# Reading a nanobody's interface with a peptidase inhibitor family I36 protein

The target is a peptidase inhibitor family I36 protein from Streptomyces: MKRLKVLFGATSVLLGGFFAASASAQIQHSPDDCPDKHFCVWSESNYEGKLDTTHQDALPPRSCTWLGVDAKSVVNNTDYNVNTYSKAGGGCGPTKRPHTIRSHERNWNMPVFAHIGYVYKGD

The starting binder is a nanobody, numbered sequentially from its first residue: QVQLQESGGGLVQPGGSLRLSCAASGTGKMSYEVGWYRQAPGKERELVASINTRGNTNYAESVEGRFTISRDNVKNTLYLQMNSLKPEDTAMYYCRDFFTDSWGQGTQVTVSS

Folding the sequences together gives this model.
């Protein structure tokens, strides 16, 4: 298990907003950091690394969008199932079956060929 | 908390163009997940365009091919380039930071037929 790395936690700039600004201080290691109505993925397992959030209104309904990384952990705080593909699994295709992250589901450690690289809104 | 302010709205003829701007101010920065909504009188507010942390964009079907969302991270500004405007595009336009759930005050776009 990686040790938690706290960036900018000791800076005096954060005194007035330290508790409120900590979510934006690049410590993205809790599934509770995923806002309501958002689909959230992390670049590393266990909700670590770079957090990528998408509000459910902004999920593409019929297109397959590359996230820029195959994400390894996920929280689906949206009202929708979210269909995903991995780049390692060959990406999107008309004959490929997606891996579906159900509404309000989370997974701290996605398997390699189900890493989340592409998403679109399901039902 | 980020403070957002839209500008660039106005009256334009059908087929014309406008570029909306949304500037973030105060002590906060615009997050990586941002977008534009619009609300016509008597209608619900709807998402028009959005951009995420990786530069991926999403557009409402009614504006795809005509509108372009972009951002300038140095100026902390979100843009909406609106081309081939139609009377149905008449609305109050709002920018939104999805992460903080912050909204601007809106800028009016009127396309007269």
């Amino acid at each position: 298990m990686k040790r938690l790395k706290v960036l900018f936690g000791a800076t005096s700039v954060l005194l007035g907003g330290f508790f409120a600004a900590s979510a934006s201080a690049q410590i993205q290691h809790s599934p509770d950091d995923c806002p309501d109505k958002h689909f959230c993925v992390w670049s590393e397992s266990n909700y670590e690394g770079k957090l990528d959030t998408t509000h459910q209104d902004a999920l593409p309904p019929r297109s397959c969008t590359w996230l820029g990384v195959d994400a390894k952990s996920v929280v689906n705080n949206t009202d929708y199932n979210v269909n995903t593909y991995s780049k390692a699994g060959g990406g999107c295709g008309p004959t490929k079956r997606p891996h579906t992250i159900r509404s309000h589901e989370r997974n701290w450690n996605m398997p390699v060929f189900a890493h989340i690289g592409y998403v679109y809104k399901g039902d | 908390q980020v403070q957002l302010q839209e500008s660039g709205g106005g009256l334009v003829q059908p087929g014309g163009s406008l570029r909306l701007s949304c500037a973030a101010s105060g002590t906060g920065k615009m997050s990586y997940e941002v977008g534009w909504y619009r609300q016509a009188p008597g209608k619900e507010r709807e998402l028009v365009a959005s951009i995420n942390t990786r530069g991926n964009t999403n557009y409402a079907e009614s504006v795809e091919g005509r509108f372009t969302i972009s951002r300038d991270n140095v100026k902390n500004t979100l843009y909406l380039q609106m081309n081939s405007l139609k009377p149905e595009d008449t609305a109050m336009y709002y920018c939104r930071d999805f992460f903080t759930d912050s909204w601007g005050q809106g800028t009016q776009v009127t396309v007269s037929s």

All structures and binding outcomes here are computed estimates, and only experiments could confirm them.

## CDR3 and CDR2: positions 98 and 52

The first design makes the swap F98→V in the binder's CDR3, the loop that often contributes most to a nanobody's contacts. The template here is the starting nanobody, and its modelled placement on the target is too uncertain to say what F98 touches. Valine is also nonpolar, but it is smaller and has no aromatic ring. What happens when it replaces the phenylalanine?

Prediction: Predicted affinity falls, so the template keeps F98. The model does not settle on a clear placement for V98 either, so no contacts can be compared. The loss of size and of the ring may matter, but at this stage that is only a guess.

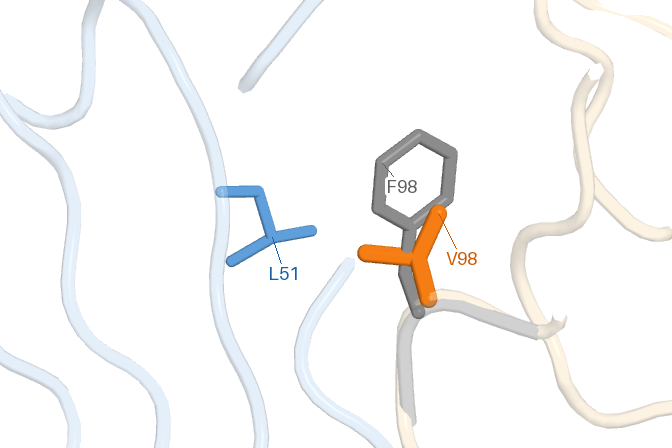
F98→V, with the old binder laid onto the new pose: the old side chain is gray, the new one orange, and the target's L51 blue. Throughout, dashed lines are the polar contacts of just the one model drawn; the text goes by what most predictions agree on, which may be fewer bonds.

The next design turns to CDR2 with N52→K. The template is still the starting nanobody, so the contacts of N52 are as unclear as those of F98. The swap replaces a neutral, polar side chain with a longer one that carries a positive charge. Does the added charge help or hurt?

Prediction: Predicted affinity rises steeply, and K52 becomes part of the template. The modelled complex is now clear enough to read. K52 forms a salt bridge with the target's D52, hydrogen-bonds to the target's T54 and to the backbone of its T53, and lies against D52 and T54. All three target residues sit on one strand. The likely reason is charge: a lysine can pair with an aspartate in a way that a neutral asparagine cannot.

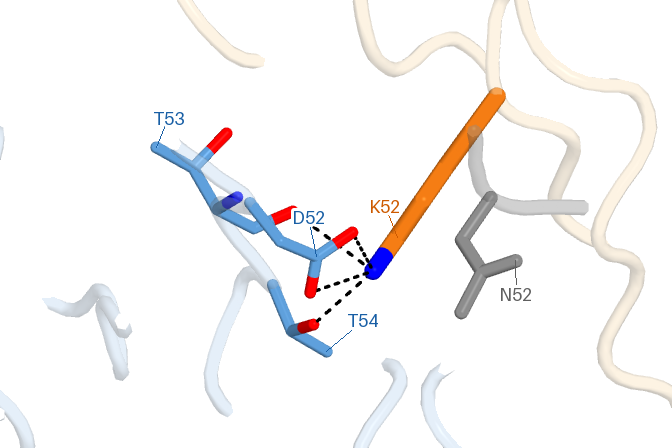
N52→K, shown with the target's D52, T53 and T54.

## CDR1: position 33

With K52 in place, the contacts of CDR1 can be read too. The binder's E33 rests against T54 and H55 of the target and hydrogen-bonds to the backbone of H55. The swap E33→T keeps a polar side chain but makes it shorter and removes the negative charge. Is a hydroxyl group enough here?

Prediction: The design is far inferior by the score, and E33 stays. The model no longer finds a dependable placement, so whether T33 touches anything cannot be said. The loss of the acid's charge is a reasonable suspect.

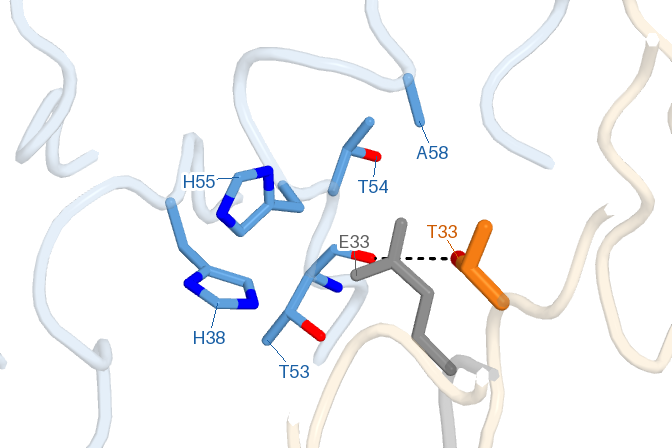
E33→T, shown with the target's H38, T53, T54, H55 and A58.

The same glutamate, with the same contacts to T54 and H55, is now replaced by an even smaller polar residue: E33→S. Serine has a hydroxyl group like threonine, but lacks its extra methyl group. Does the smaller side chain change the result?

Prediction: Predicted affinity again falls a long way, and the template is unchanged. As with threonine, the modelled placement becomes unreliable and gives no contacts to interpret. Serine is also uncharged, so this result fits the same inference about the lost acid.

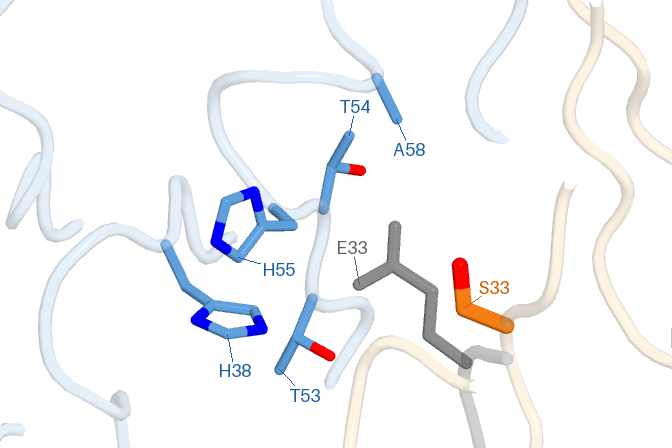
E33→S, shown with the target's H38, T53, T54, H55 and A58.

A third design at this position tries E33→L. The side chain being replaced still lies along T54 and H55 and bonds to the backbone of H55. Leucine is bulkier than serine or threonine, but it is nonpolar and cannot hydrogen-bond through its side chain. Can bulk stand in for polarity?

Prediction: It does not appear to. By the score this design is much inferior to the template, which keeps E33. The pose is lost once more, so the contacts themselves explain nothing directly. Leucine offers neither the charge nor the hydrogen bond of the glutamate, which probably counts against it.

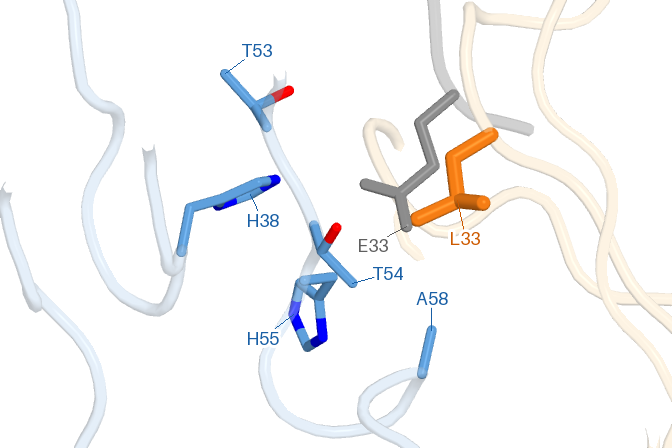
E33→L, shown with the target's H38, T53, T54, H55 and A58.

## CDR3: positions 96 and 98

In the template, the binder's R96 forms a salt bridge with D57, which sits on a helix of the target. The swap R96→E replaces this positive side chain with a negative one. How does the interface respond to the reversed charge?

Prediction: Predicted affinity drops sharply, and R96 stays. No trustworthy placement is left in which to look for contacts of E96. The simplest inference is that a glutamate near D57 would set two negative charges against each other where there had been an attraction.

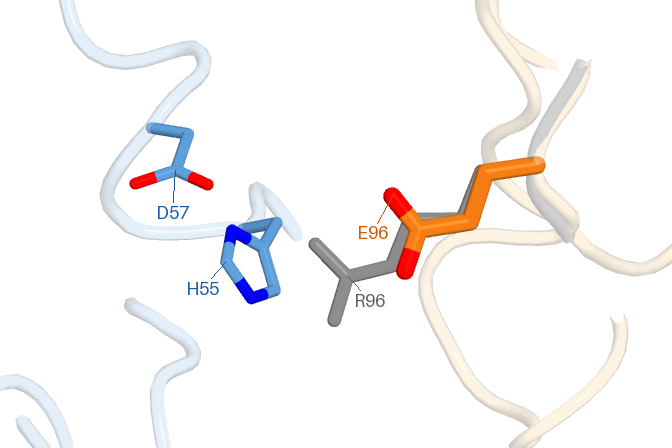
R96→E, with the variant laid onto the earlier design's pose, shown with the target's H55 and D57.

Position 98 can now be examined in a template whose pose is readable. The binder's F98 lies against H55 of the target. The swap F98→A removes nearly all of that side chain, leaving a single methyl group. How much does the interface depend on it?

Prediction: A great deal, according to the model. The design is far inferior by the score, the template keeps F98, and the predicted placement falls apart. Alanine has neither the size nor the aromatic ring to cover H55 as phenylalanine does, which is the likely cause.

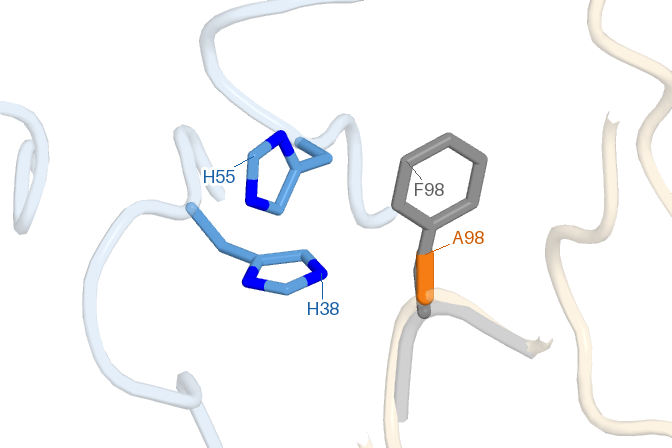
F98→A, with the variant laid onto the earlier design's pose, shown with the target's H38 and H55.

## CDR2: positions 58 and 56

The binder's N58 hydrogen-bonds to the backbone of A58, a helix residue of the target that happens to share its number. The swap N58→V gives up that side-chain hydrogen bond for a compact, nonpolar side chain. Is this a good trade?

Prediction: Predicted affinity rises, and V58 joins K52 in the template. In the new model V58 rests against the target's A58 instead of bonding to its backbone. Both side chains are nonpolar, so contact between them probably suits this spot better than the polar asparagine did.

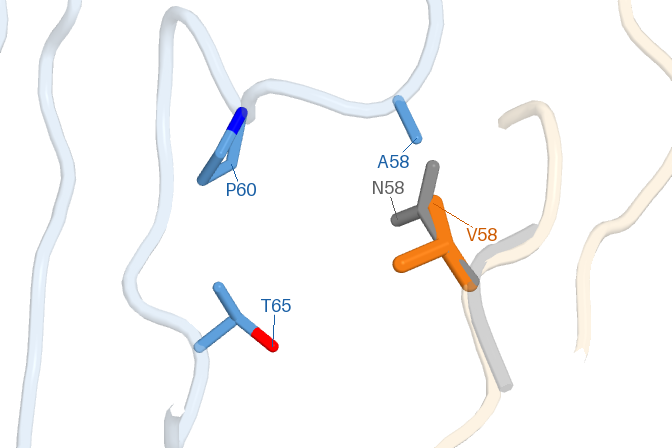
N58→V, shown with the target's A58, P60 and T65.

The template now carries K52 and V58. Nearby in CDR2, the binder's N56 lies against W66, on a loop of the target, and hydrogen-bonds to its backbone. The swap N56→D changes little in size but adds a negative charge. Does the charge matter?

Prediction: The design is inferior by the score, and N56 stays. D56 ends up close to the target's D52, which is also negative, and its contacts with W66 are gone. The binder's K52 also loses its packing against D52. Repulsion between the two acids is a likely contributor.

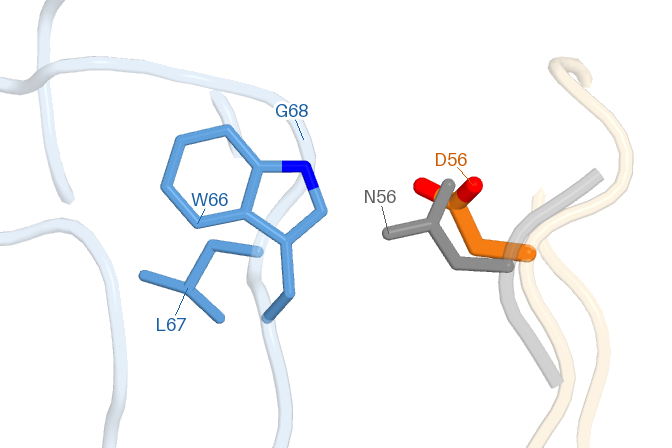
N56→D, shown with the target's W66, L67 and G68.

## CDR3: positions 98 and 96

The binder's F98 still lies against the target's H55. The swap F98→I keeps a sizeable nonpolar side chain but has no aromatic ring. Can isoleucine take over the same contact?

Prediction: In the model it does, yet predicted affinity falls far below the template's, and F98 is retained. I98 still rests against H55, and the binder's E33 even gains a hydrogen bond to the target's H38. The listed contacts therefore do not explain the drop. The missing aromatic ring is one possibility, since valine and alanine lack it too.

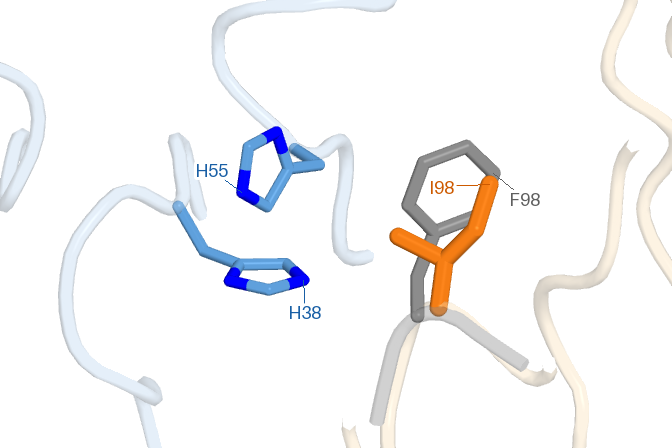
F98→I, shown with the target's H38 and H55.

Another design replaces the same phenylalanine, with its contact to H55, by a long, positively charged residue: F98→R. Arginine has plenty of reach. Does that make up for losing a nonpolar ring?

Prediction: It seems not to, as the design is far inferior by the score and the template does not change. The model gives no settled placement, so any new partner for R98 remains unknown. Putting a charge where a nonpolar ring had been is a plausible reason.

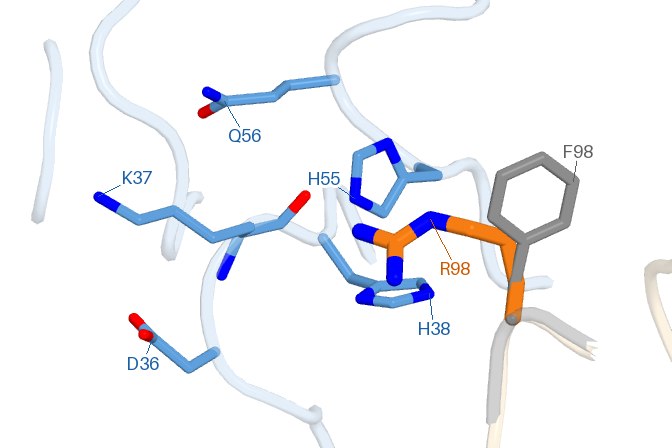
F98→R, with the variant laid onto the earlier design's pose, shown with the target's D36, K37, H38, H55 and Q56.

Position 96 returns with a different replacement. In the current template, the binder's R96 rests against H55 and forms its salt bridge with D57. The swap R96→Y brings in a large aromatic side chain that can still hydrogen-bond but carries no positive charge. Is that enough for this spot?

Prediction: Predicted affinity falls heavily, and R96 stays. Y96 makes no lasting contact with the target in the model, so both the packing and the salt bridge disappear. As with glutamate at this position, the positive charge that pairs with D57 is missing.

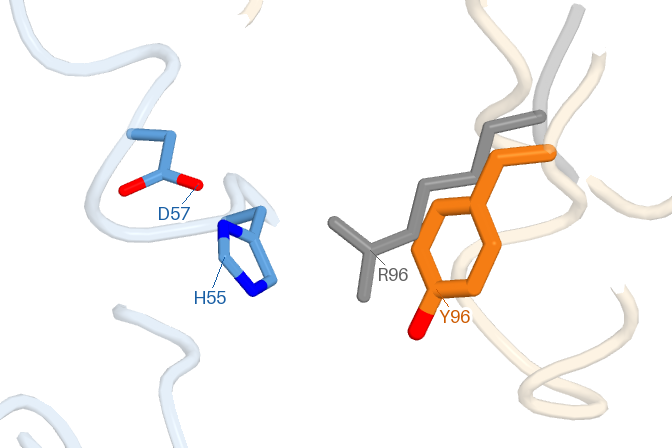
R96→Y, shown with the target's H55 and D57.

## CDR2 and CDR1: positions 52 and 33

The binder's K52 now holds a salt bridge with D52 of the target, hydrogen bonds to T54 and the backbone of T53, and packing against D52 and T54. The swap K52→N restores the original asparagine, this time with V58 present. Does the template still need the lysine?

Prediction: It appears to, because predicted affinity falls steeply and K52 is kept. N52 has no steady contact with the target. The binder's Y32 also loses its hydrogen bond to D52 and its packing there, while E33 gains hydrogen bonds to H38 and T53. Those gains do not offset the loss, which fits the idea that the lysine's charge is valuable beside D52.

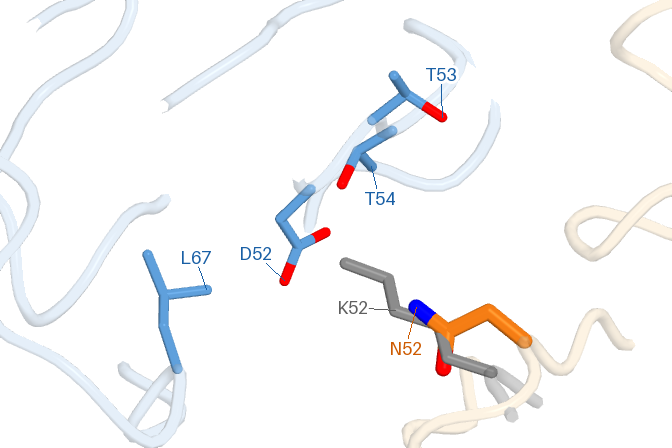
K52→N, shown with the target's D52, T53, T54 and L67.

At position 33 the glutamate still lies against T54 and H55 and bonds to the backbone of H55. The swap E33→P introduces a rigid, nonpolar residue. How does CDR1 tolerate it?

Prediction: Poorly, by the score: the design is far inferior, and E33 remains. The modelled placement is lost, so no contact of P33 can be described. Proline, like threonine, serine and leucine, lacks the acid's negative charge, though its rigidity might also disturb the loop.

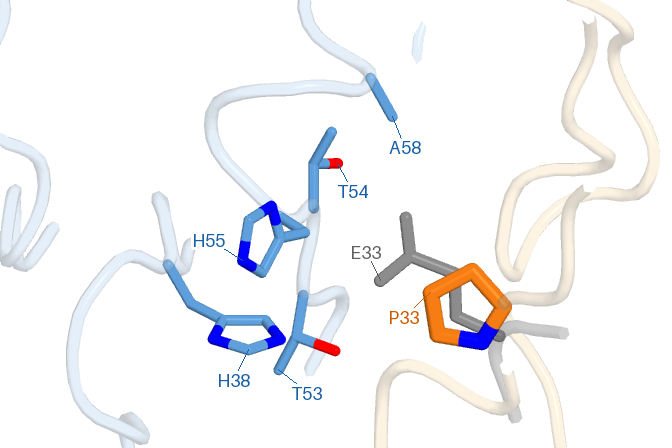
E33→P, shown with the target's H38, T53, T54, H55 and A58.

## CDR3 and CDR2: positions 99 and 56

Beside F98, the binder's F99 rests against P35, on a loop of the target. The swap F99→W keeps an aromatic side chain but makes it larger, and adds the ability to hydrogen-bond. Is there room for it, and a use for it?

Prediction: Predicted affinity rises, and W99 enters the template alongside K52 and V58. W99 still covers P35, and now also lies against the target's T53 and hydrogen-bonds to it. The binder's E33 gains hydrogen bonds to H38 and T53 as well. The larger, partly polar ring probably helps by reaching both a nonpolar and a polar neighbor.

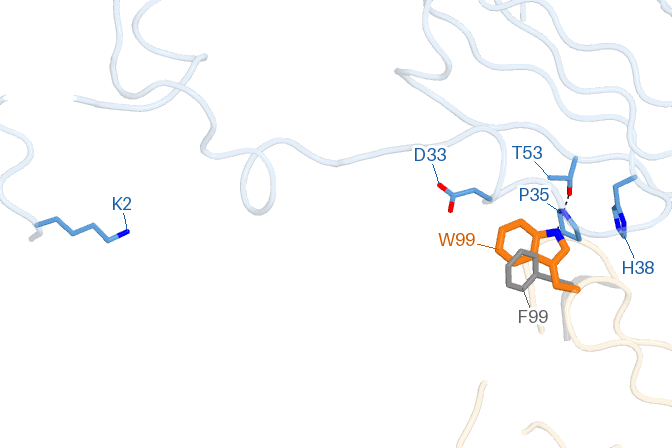
F99→W, shown with the target's K2, D33, P35, H38 and T53.

In this template the binder's N56 has only loose contact with the target's W66, L67 and G68. The swap N56→I exchanges a polar side chain for a nonpolar one of greater bulk. Does the surrounding loop favor either?

Prediction: Predicted affinity is essentially unchanged, so the template keeps N56. I56 has the same loose contact with the same three residues. With so little touching on either side of the swap, a small effect is unsurprising.

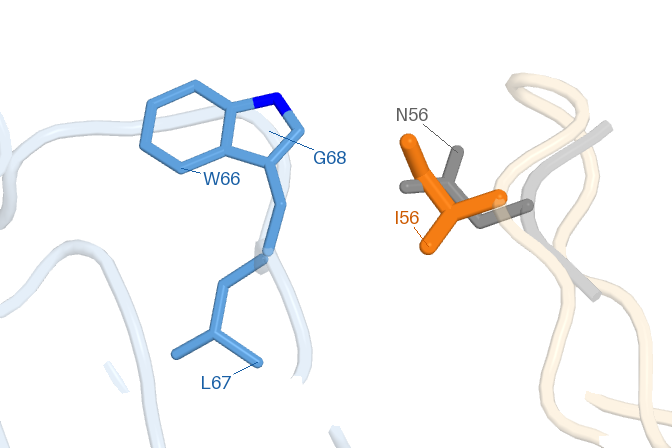
N56→I, shown with the target's W66, L67 and G68.

## The assembled interface

The best design overall is the starting nanobody with N52→K + N58→V + F99→W. It is far superior to the start by the score, and its modelled placement is clear: QVQLQESGGGLVQPGGSLRLSCAASGTGKMSYEVGWYRQAPGKERELVASIKTRGNTVYAESVEGRFTISRDNVKNTLYLQMNSLKPEDTAMYYCRDFWTDSWGQGTQVTVSS

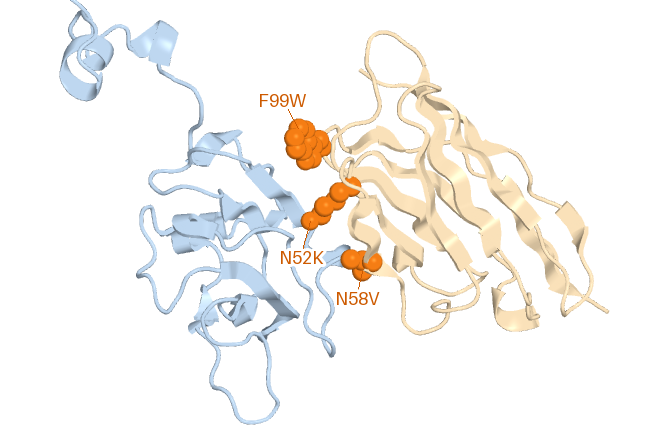
The whole final complex, with the target in pale blue, the binder in pale orange, and the side chains that differ from the start as orange spheres.

## What this target wants from a binder

The predictions favor a binder that matches the charges around the target's strand from D52 to H55 and the neighboring helix residues D57 and A58. Position 52 wants a positive side chain: lysine is far better than asparagine in both designs that compare them. Position 96 wants arginine, facing D57; neither a negative residue nor a neutral aromatic one replaces it. Position 33 wants glutamate, since four uncharged substitutes all fare much worse.

Position 98 favors phenylalanine against H55. Smaller, branched and charged replacements all score lower, although isoleucine shows that keeping the contact is not sufficient. Position 99 favors a large aromatic residue, with tryptophan ahead of phenylalanine near P35 and T53. Position 58 prefers small, nonpolar valine to asparagine beside A58. Position 56 is more tolerant, accepting asparagine or isoleucine about equally, but an acid there is predicted to hurt.

The final model also shows the binder's Y32 and R54 at D52, Y37 at D57, L47 at D57 and A58, and E61 paired with R62. None of these was varied, so their importance is untested even in the computation. The main things to avoid are negative charge facing D52 or D57, loss of the acid at position 33, and loss of the aromatic ring at position 98.